Binder design against an actinomycete SseB domain

The target is an SseB protein N-terminal domain-containing protein from Actinomycetes.

Target sequence: MTETPETQPEQTTATDVPTGSAATLEQVLIEGKDGKAQAGEIIRTFLTSSVFFLSPEEVNDETGSVNPLTLQDNEGNPLIALFSTTENIPDDYKEHAPHAVEAPGVAIVQSITGAGVMIDAGQEHGFQISAEGVERIRTDFISPAEDAEAQS

Starting binder: SKEEIKAAKWILKKINEIAEKDAKPGKPAGGVNLSFKFMKYIIRRKSEDLTKKEKFLVKLLKLAEKL

Predicted structure:
Amino acid sequence: MTETPETQPEQTTATDVPTGSAATLEQVLIEGKDGKAQAGEIIRTFLTSSVFFLSPEEVNDETGSVNPLTLQDNEGNPLIALFSTTENIPDDYKEHAPHAVEAPGVAIVQSITGAGVMIDAGQEHGFQISAEGVERIRTDFISPAEDAEAQS
Amino acid sequence: SKEEIKAAKWILKKINEIAEKDAKPGKPAGGVNLSFKFMKYIIRRKSEDLTKKEKFLVKLLKLAEKL
């Protein structure tokens, strides 16, 4: 009864959810909605996960840039739409931007200035980080490490 | 290592502070738009394309999950 479920975790990471019993970003978001996970756990998991943004154009070797689907908060501030899986993307969003593009959460945060993010918009477990929060993640964790490397 | 564990705890503390101030349940408002632009080199980044600093941050965040 101790047979392992053929876990070769590195083989399918690009297109599959994490295998085994590891918590996914979607699972942590759901737990956060239910009061079973703290918001900091969601942010940490987001930064270590792959996420999807939506593009109106197919992304290939010839694509120079893309305009990702962008949402707004209650005050009209821009939030880049991100998704933990492709299965839960609202059809209305896909009508505007049908191409899901995978990227690491930490790379997304490094790439954004002047906008926040909203993860899993359209789901009850939707979670947003303000532009100020994204900026602090970039400046407190990623950019200071780059500055220290440059100083040496 | 003990230094990595200390760094992981520090990062976790900072993330929790950010979560308290700057995160909330996601409730989209208004319409959608396509005004923001991602450049190609950003769009195509995979985990193997992360900088050394980003990889180290991910390592510490994963270590913090085990604490």

All structures and effects on binding described here are computed predictions, not laboratory measurements.

The first variant changes the binder from G to W at position 26 and I to Y at 43. G26 makes a backbone hydrogen bond to target G126, while I43 packs against target F53, V59 and V66. Predicted binding is weaker. W26 keeps the bond and adds packing, but Y43 touches only target G64, so losing the hydrophobic cluster may outweigh the gain.

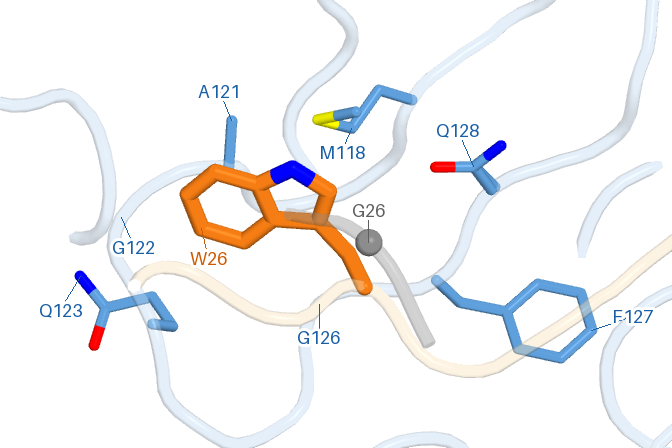
G to W at position 26 near target M118, A121 and G126, with the old side chain gray, the new one orange and target residues blue. These views use one predicted model apiece and draw its polar contacts as dashes; the text follows the consensus of the predictions, so the two can differ.

Again from the starting design come I to W at position 11, I to Q at 18, F to S at 36 and L to I at 50. Both isoleucines touch target F141, F36 lies against target P68 and I80, and L50 against target P104 and V106. The set is predicted to be severely damaging. No reliable pose emerges, though making two hydrophobic contacts polar is a plausible cause.

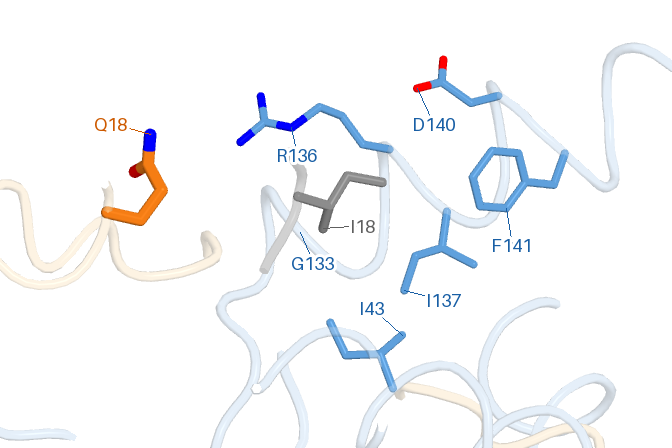
I to Q at position 18, overlaid on the earlier pose, near target I137 and F141.

Next are W to I at position 10, A to R at 23, G to A at 26 and L to Q at 61. On the target, the original residues meet F141, F127, G126 and the R44/L47/T48 patch, respectively. Predicted binding is much weaker. The binder again cannot be placed with confidence, so no single edit can be blamed.

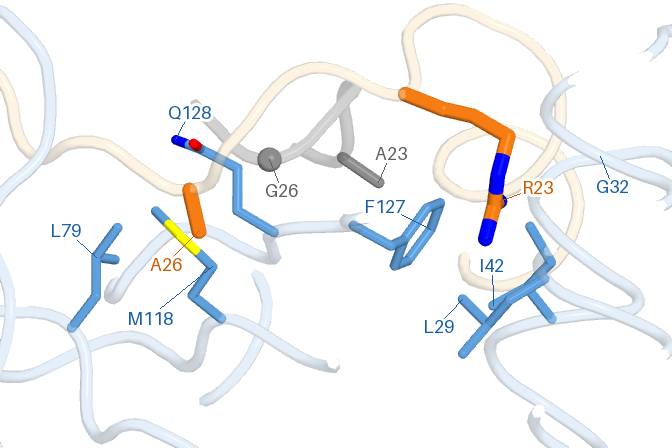
A to R at position 23 and G to A at 26, overlaid on the earlier pose, near target M118, F127 and Q128.

Another variant pairs I to T at position 15 with R to M at 45. I15 rests on target G40, I43 and F141, and R45 on target A107. The pair is predicted to boost binding and becomes the baseline. T15 and binder N16 now hydrogen-bond to target R44, while M45 reaches target V59, D61 and V101. Either could help: threonine offers arginine a polar partner, and methionine suits the valines. The binder's central strand and loop also sit differently in this model.

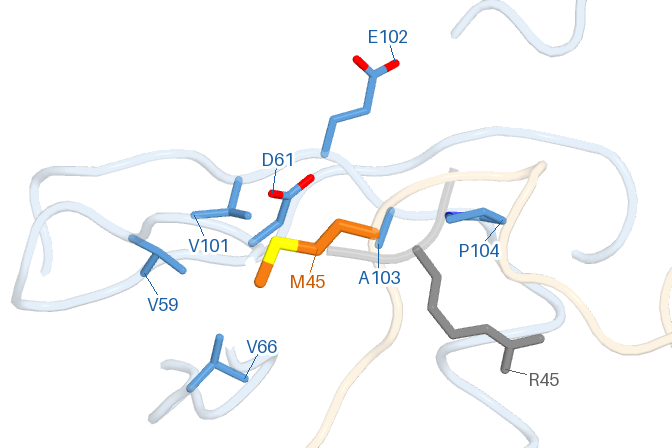
R to M at position 45 near target V59, D61 and V101.

On this baseline come Y to E at position 41 and L to V at 50. Y41 packs against target P68, I80, I112 and T113, and L50 against target P104, V106 and A107. Predicted binding is sharply reduced. E41 keeps only a backbone bond to target V66, and V50 reaches only P104. Probably a charge suits the first hydrophobic site poorly, and valine is too short for the second.

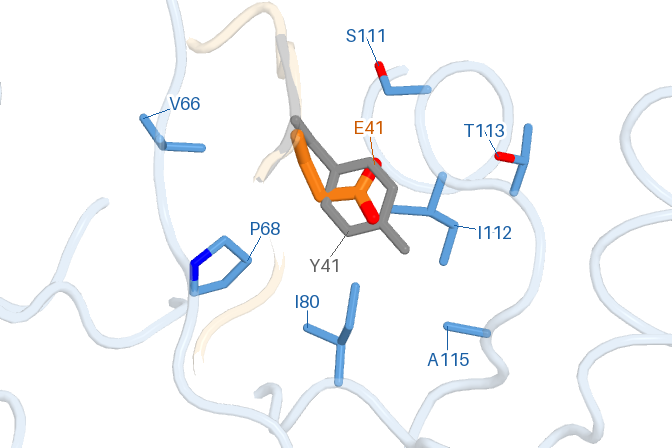
Y to E at position 41 near target P68, I80 and I112.

The next edits are N to V at position 33, F to I at 36, I to P at 42 and L to I at 57. N33 grazes target Q72, F36 now contacts target L69, L71, Y93 and H96, I42 bonds through its backbone to target S111, and L57 touches target F141. Together they are predicted to diminish binding. I36 retains only H96, and I57 trades F141 for target V106, so thinner packing overall may be responsible.

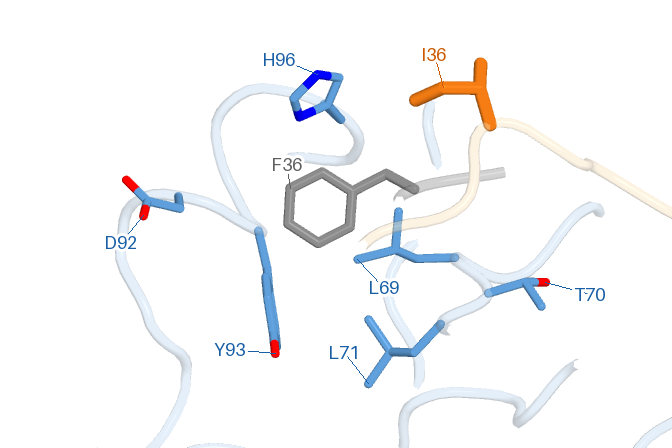
F to I at position 36 near target L69, Y93 and H96.

Three nearby edits follow: F to A at position 38, M to Y at 39 and Y to F at 41. F38 sits among target P56, N67, L69, H96 and A97, M39 against target T70, P78 and A115, and Y41 hydrogen-bonds to the backbone of target T113. Predicted binding is reduced. Y39 and F41 still pack, but A38 hardly reaches the target, making the missing ring the likeliest cost.

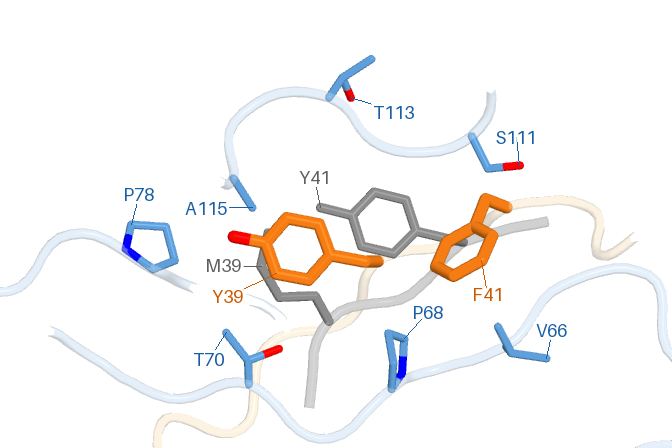
Y to F at position 41 and M to Y at 39 near target P68, T70 and A115.

Then come K to G at position 27, S to R at 35, K to T at 37 and F to M at 56. K27 and S35 only skim the target, K37 pairs its backbone with target T70, and F56 has no consistent partner. The combination is predicted to be advantageous and becomes the baseline. M56 packs against target A145, A148 and E149, and T37 preserves the pairing. The added helix contact is a plausible explanation, although no edit is tested alone.

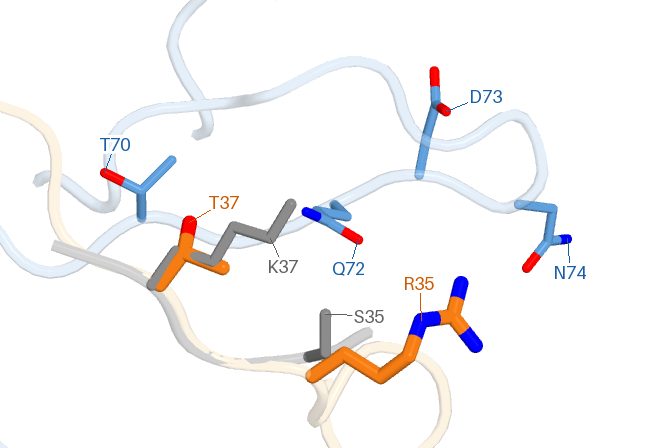
K to T at position 37 and S to R at 35 near target T70 and Q72.

The following variant restores T to I at position 15 and adds A to E at 29. T15 hydrogen-bonds to target R44, while A29 makes no lasting contact. Predicted binding is weaker. I15 still packs, but both its bond and that of binder N16 to R44 are gone. Since E29 also stays clear of the target, this suggests that the polar contacts matter.

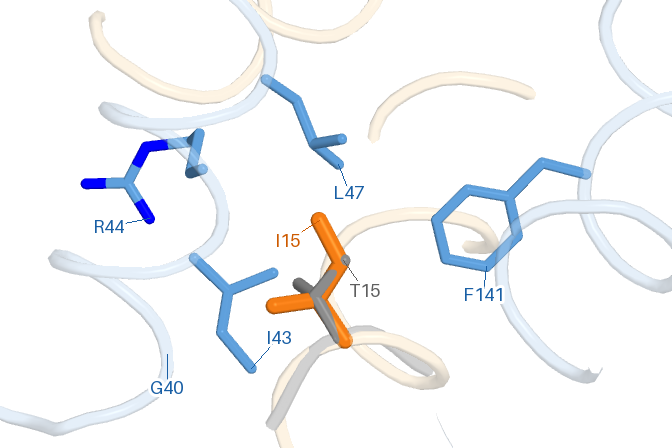
T to I at position 15 near target I43, R44 and F141.

Another set comprises K to Q at position 40, Y to F at 41, L to F at 50 and K to E at 52. The lysines brush target N67 and E149, respectively, Y41 bonds to target T113, and L50 covers target P104, V106 and A107. It is predicted to be strongly damaging. Q40 gains a bond to target S65, but F41 loses the T113 bond and F50 loses V106. E52 may also be repelled by E149. These effects cannot be separated.

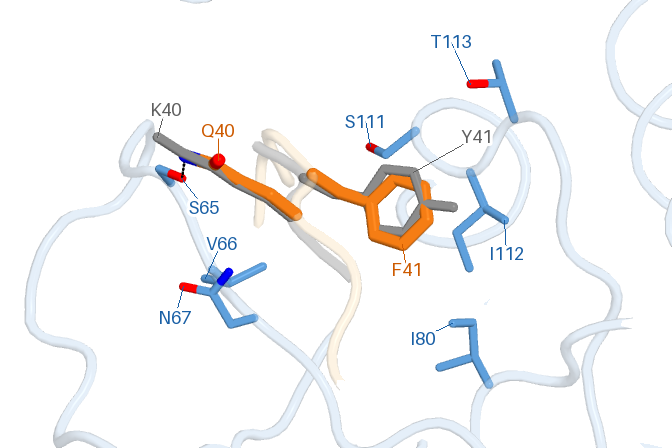
Y to F at position 41 and K to Q at 40 near target S65, I112 and T113.

Next come E to Q at position 3, K to W at 46 and L to H at 61. E3 touches target Q151, K46 forms a salt bridge with target D61, and L61 packs on target R44, L47 and T48. Predicted binding is greatly reduced. The Q151 contact and salt bridge vanish, and H61 loses L47. With glutamine at 61 also part of a damaging set, this site may need a nonpolar residue.

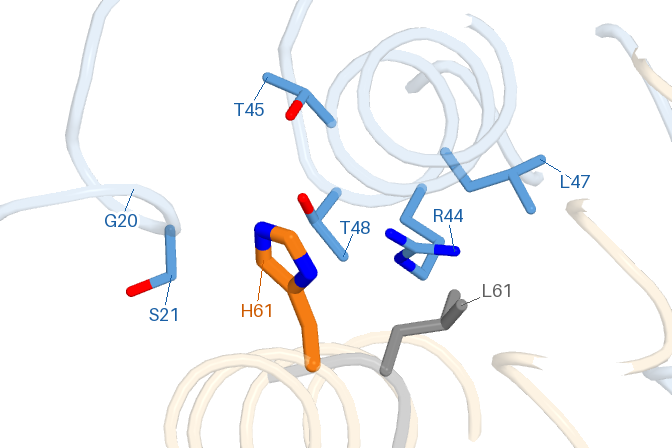
L to H at position 61 near target R44, L47 and T48.

Two helix edits follow, K to R at position 14 and K to L at 21. K14 lies against target F141, and K21 near the like-charged target R136. Predicted binding is essentially unchanged, and the baseline stays. R14 gains a salt bridge to target D140 but itself approaches R136, perhaps offsetting both that gain and the relief at 21.

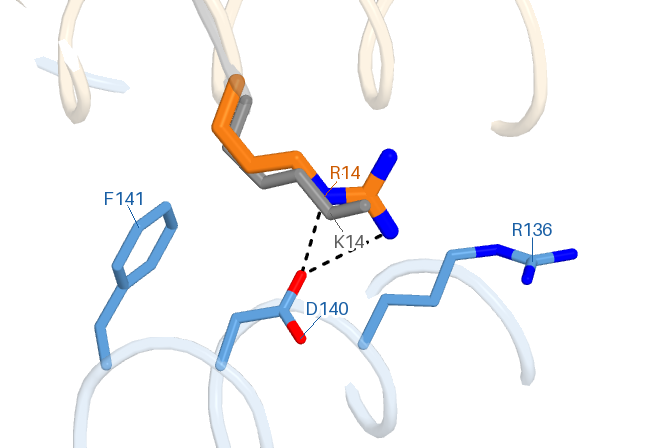
K to R at position 14 near target R136, D140 and F141.

The edits K to R at position 24 and R to K at 35 exchange basic residues. K24 pairs its backbone with target Q128, and R35 lightly touches target T70, L71 and Q72. Both together are predicted to be tolerated, without displacing the baseline. Their contacts persist, probably because neither depends on the side chain's tip.

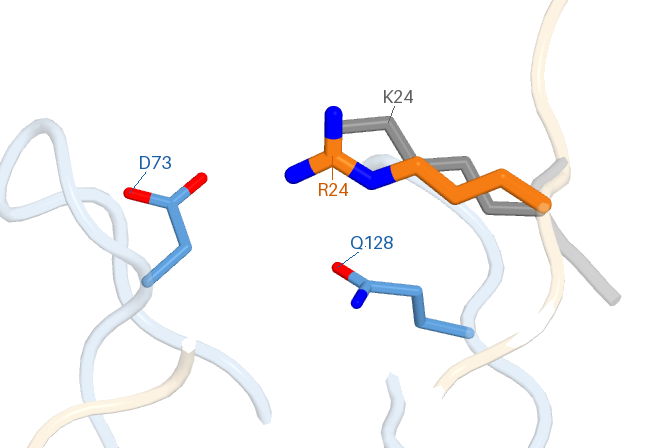
K to R at position 24 near target D73 and Q128.

Now Y to F at position 41 is combined with E to H at 54. Y41 bonds to target T113, and E54 packs against target V106 and Q110. The pair is predicted to diminish binding greatly. F41 loses its bond but stays well packed. H54 exchanges V106 for target I142, and binder L50 loses target P104, so disruption around V106 may contribute.

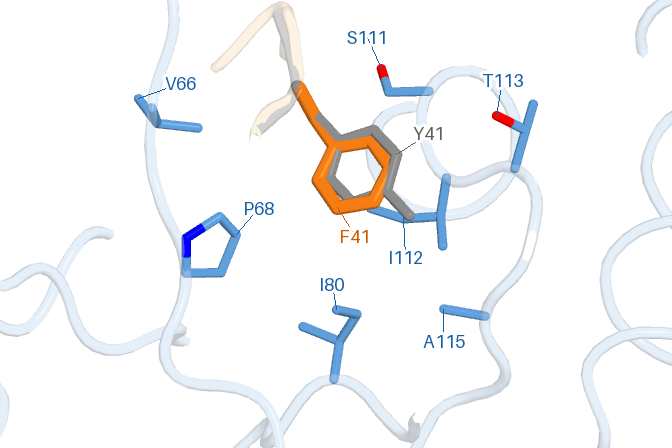
Y to F at position 41 near target P68, I80 and T113.

A scattered set brings E to K at position 3, W to Y at 10, T to K at 37 and K to R at 53. On the target, E3 touches Q151, W10 spans D140, F141 and P144, T37 pairs with T70, and K53 forms a salt bridge with E146. Predicted binding is about unchanged, so the baseline is kept. Most of these contacts disappear, although Y10 holds F141 and R53 finds target I142. New packing by binder V32 and L34 may compensate.

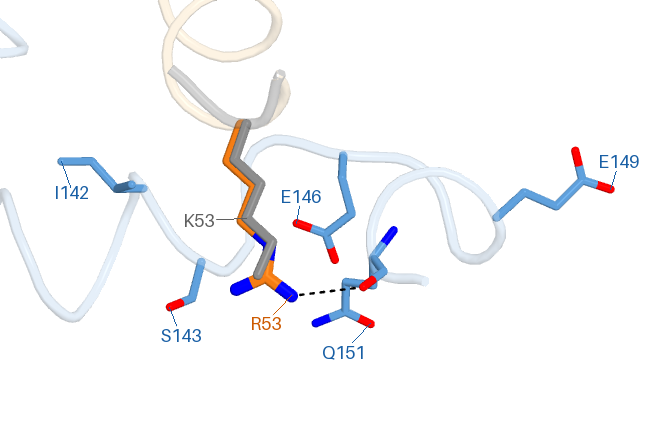
K to R at position 53 near target I142 and E146.

Next are L to K at position 50, K to Q at 52 and M to V at 56. L50 covers target P104, V106 and A107, K52 skims target E149, and M56 rests on target A145, A148 and E149. Predicted binding is weaker. K50 loses A107, while Q52 and V56 have no stable contacts. Valine seems too short to replace methionine, and lysine probably suits the nonpolar patch poorly.

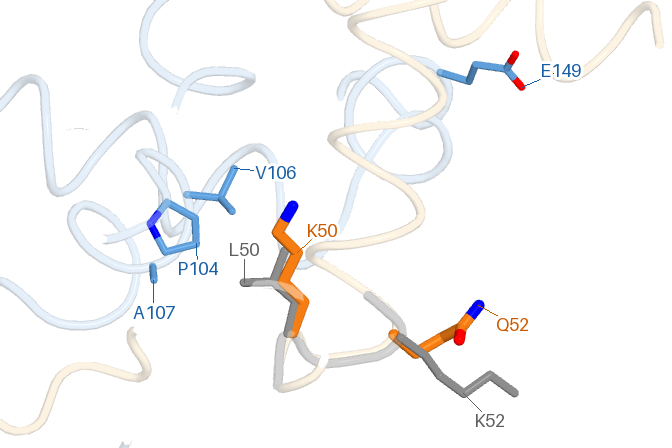
L to K at position 50 and K to Q at 52 near target P104, V106 and E149.

A further variant combines F to I at position 36, Y to F at 41 and S to K at 47. F36 contacts target L69, L71, Y93 and H96, Y41 bonds to target T113, and S47 grazes target P104. Predicted binding is improved, and this becomes the baseline. I36 keeps all but L71, F41 packs on target P68, I80 and I112, and K47 makes only glancing contact. New backbone bonds, from binder P25 to target Q128 and binder G30 to target G122, may help. I36 and F41 both appeared in weaker variants, so their effect apparently depends on the accompanying edits.

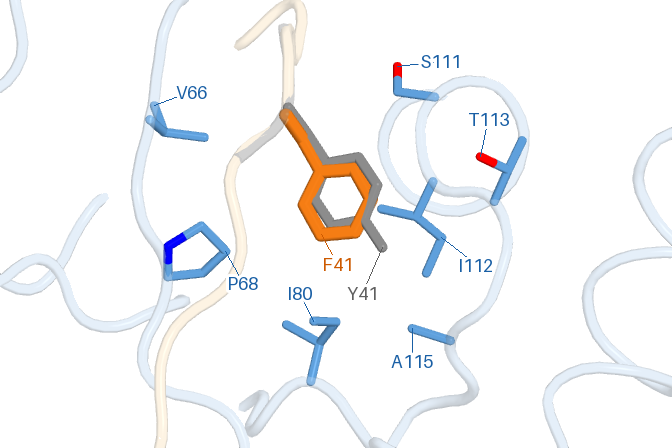
Y to F at position 41 near target P68, I80 and I112.

This baseline is the best design overall, with a confidently modelled interface and much stronger predicted binding than the start.

Final binder: SKEEIKAAKWILKKTNEIAEKDAKPGGPAGGVNLRITFMKFIIRMKKEDLTKKEKMLVKLLKLAEKL

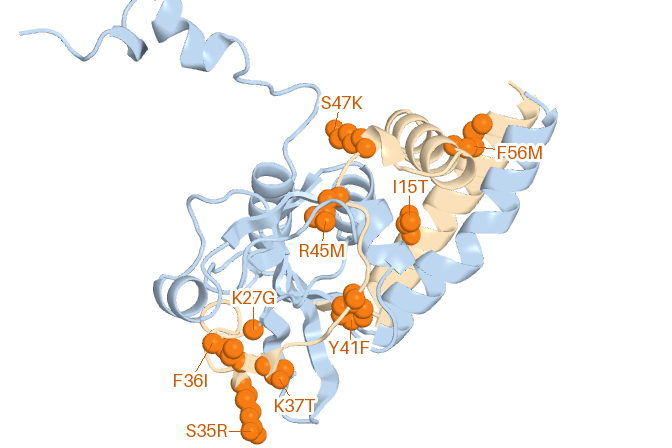
The final complex, with the target pale blue, the binder pale orange and side chains that differ from the start as orange spheres.

For this target, the predictions favor hydrophobic packing along an extended interface, supported by backbone pairing with target V66, T70 and Q128. Binder W10, I18 and L57 surround target F141, while T15 and N16 supply hydrogen bonds to target R44. In the binder's middle, the preferred side chains are a sizeable hydrophobe at 36, aromatic rings at 38 and 41, isoleucine at 43 and methionine at 45. Further along, the favored design has leucine at 50 and glutamate at 54 against target V106, methionine at 56 against target A145 and A148, and leucine at 61 against target L47. Binder positions 14, 21, 24 and 35 look more forgiving.

The predictions argue against shrinking binder residues 38 or 56, putting a charge at 41, making 18 or 61 polar, and replacing L50. Because edits always came in groups, these preferences remain inferences.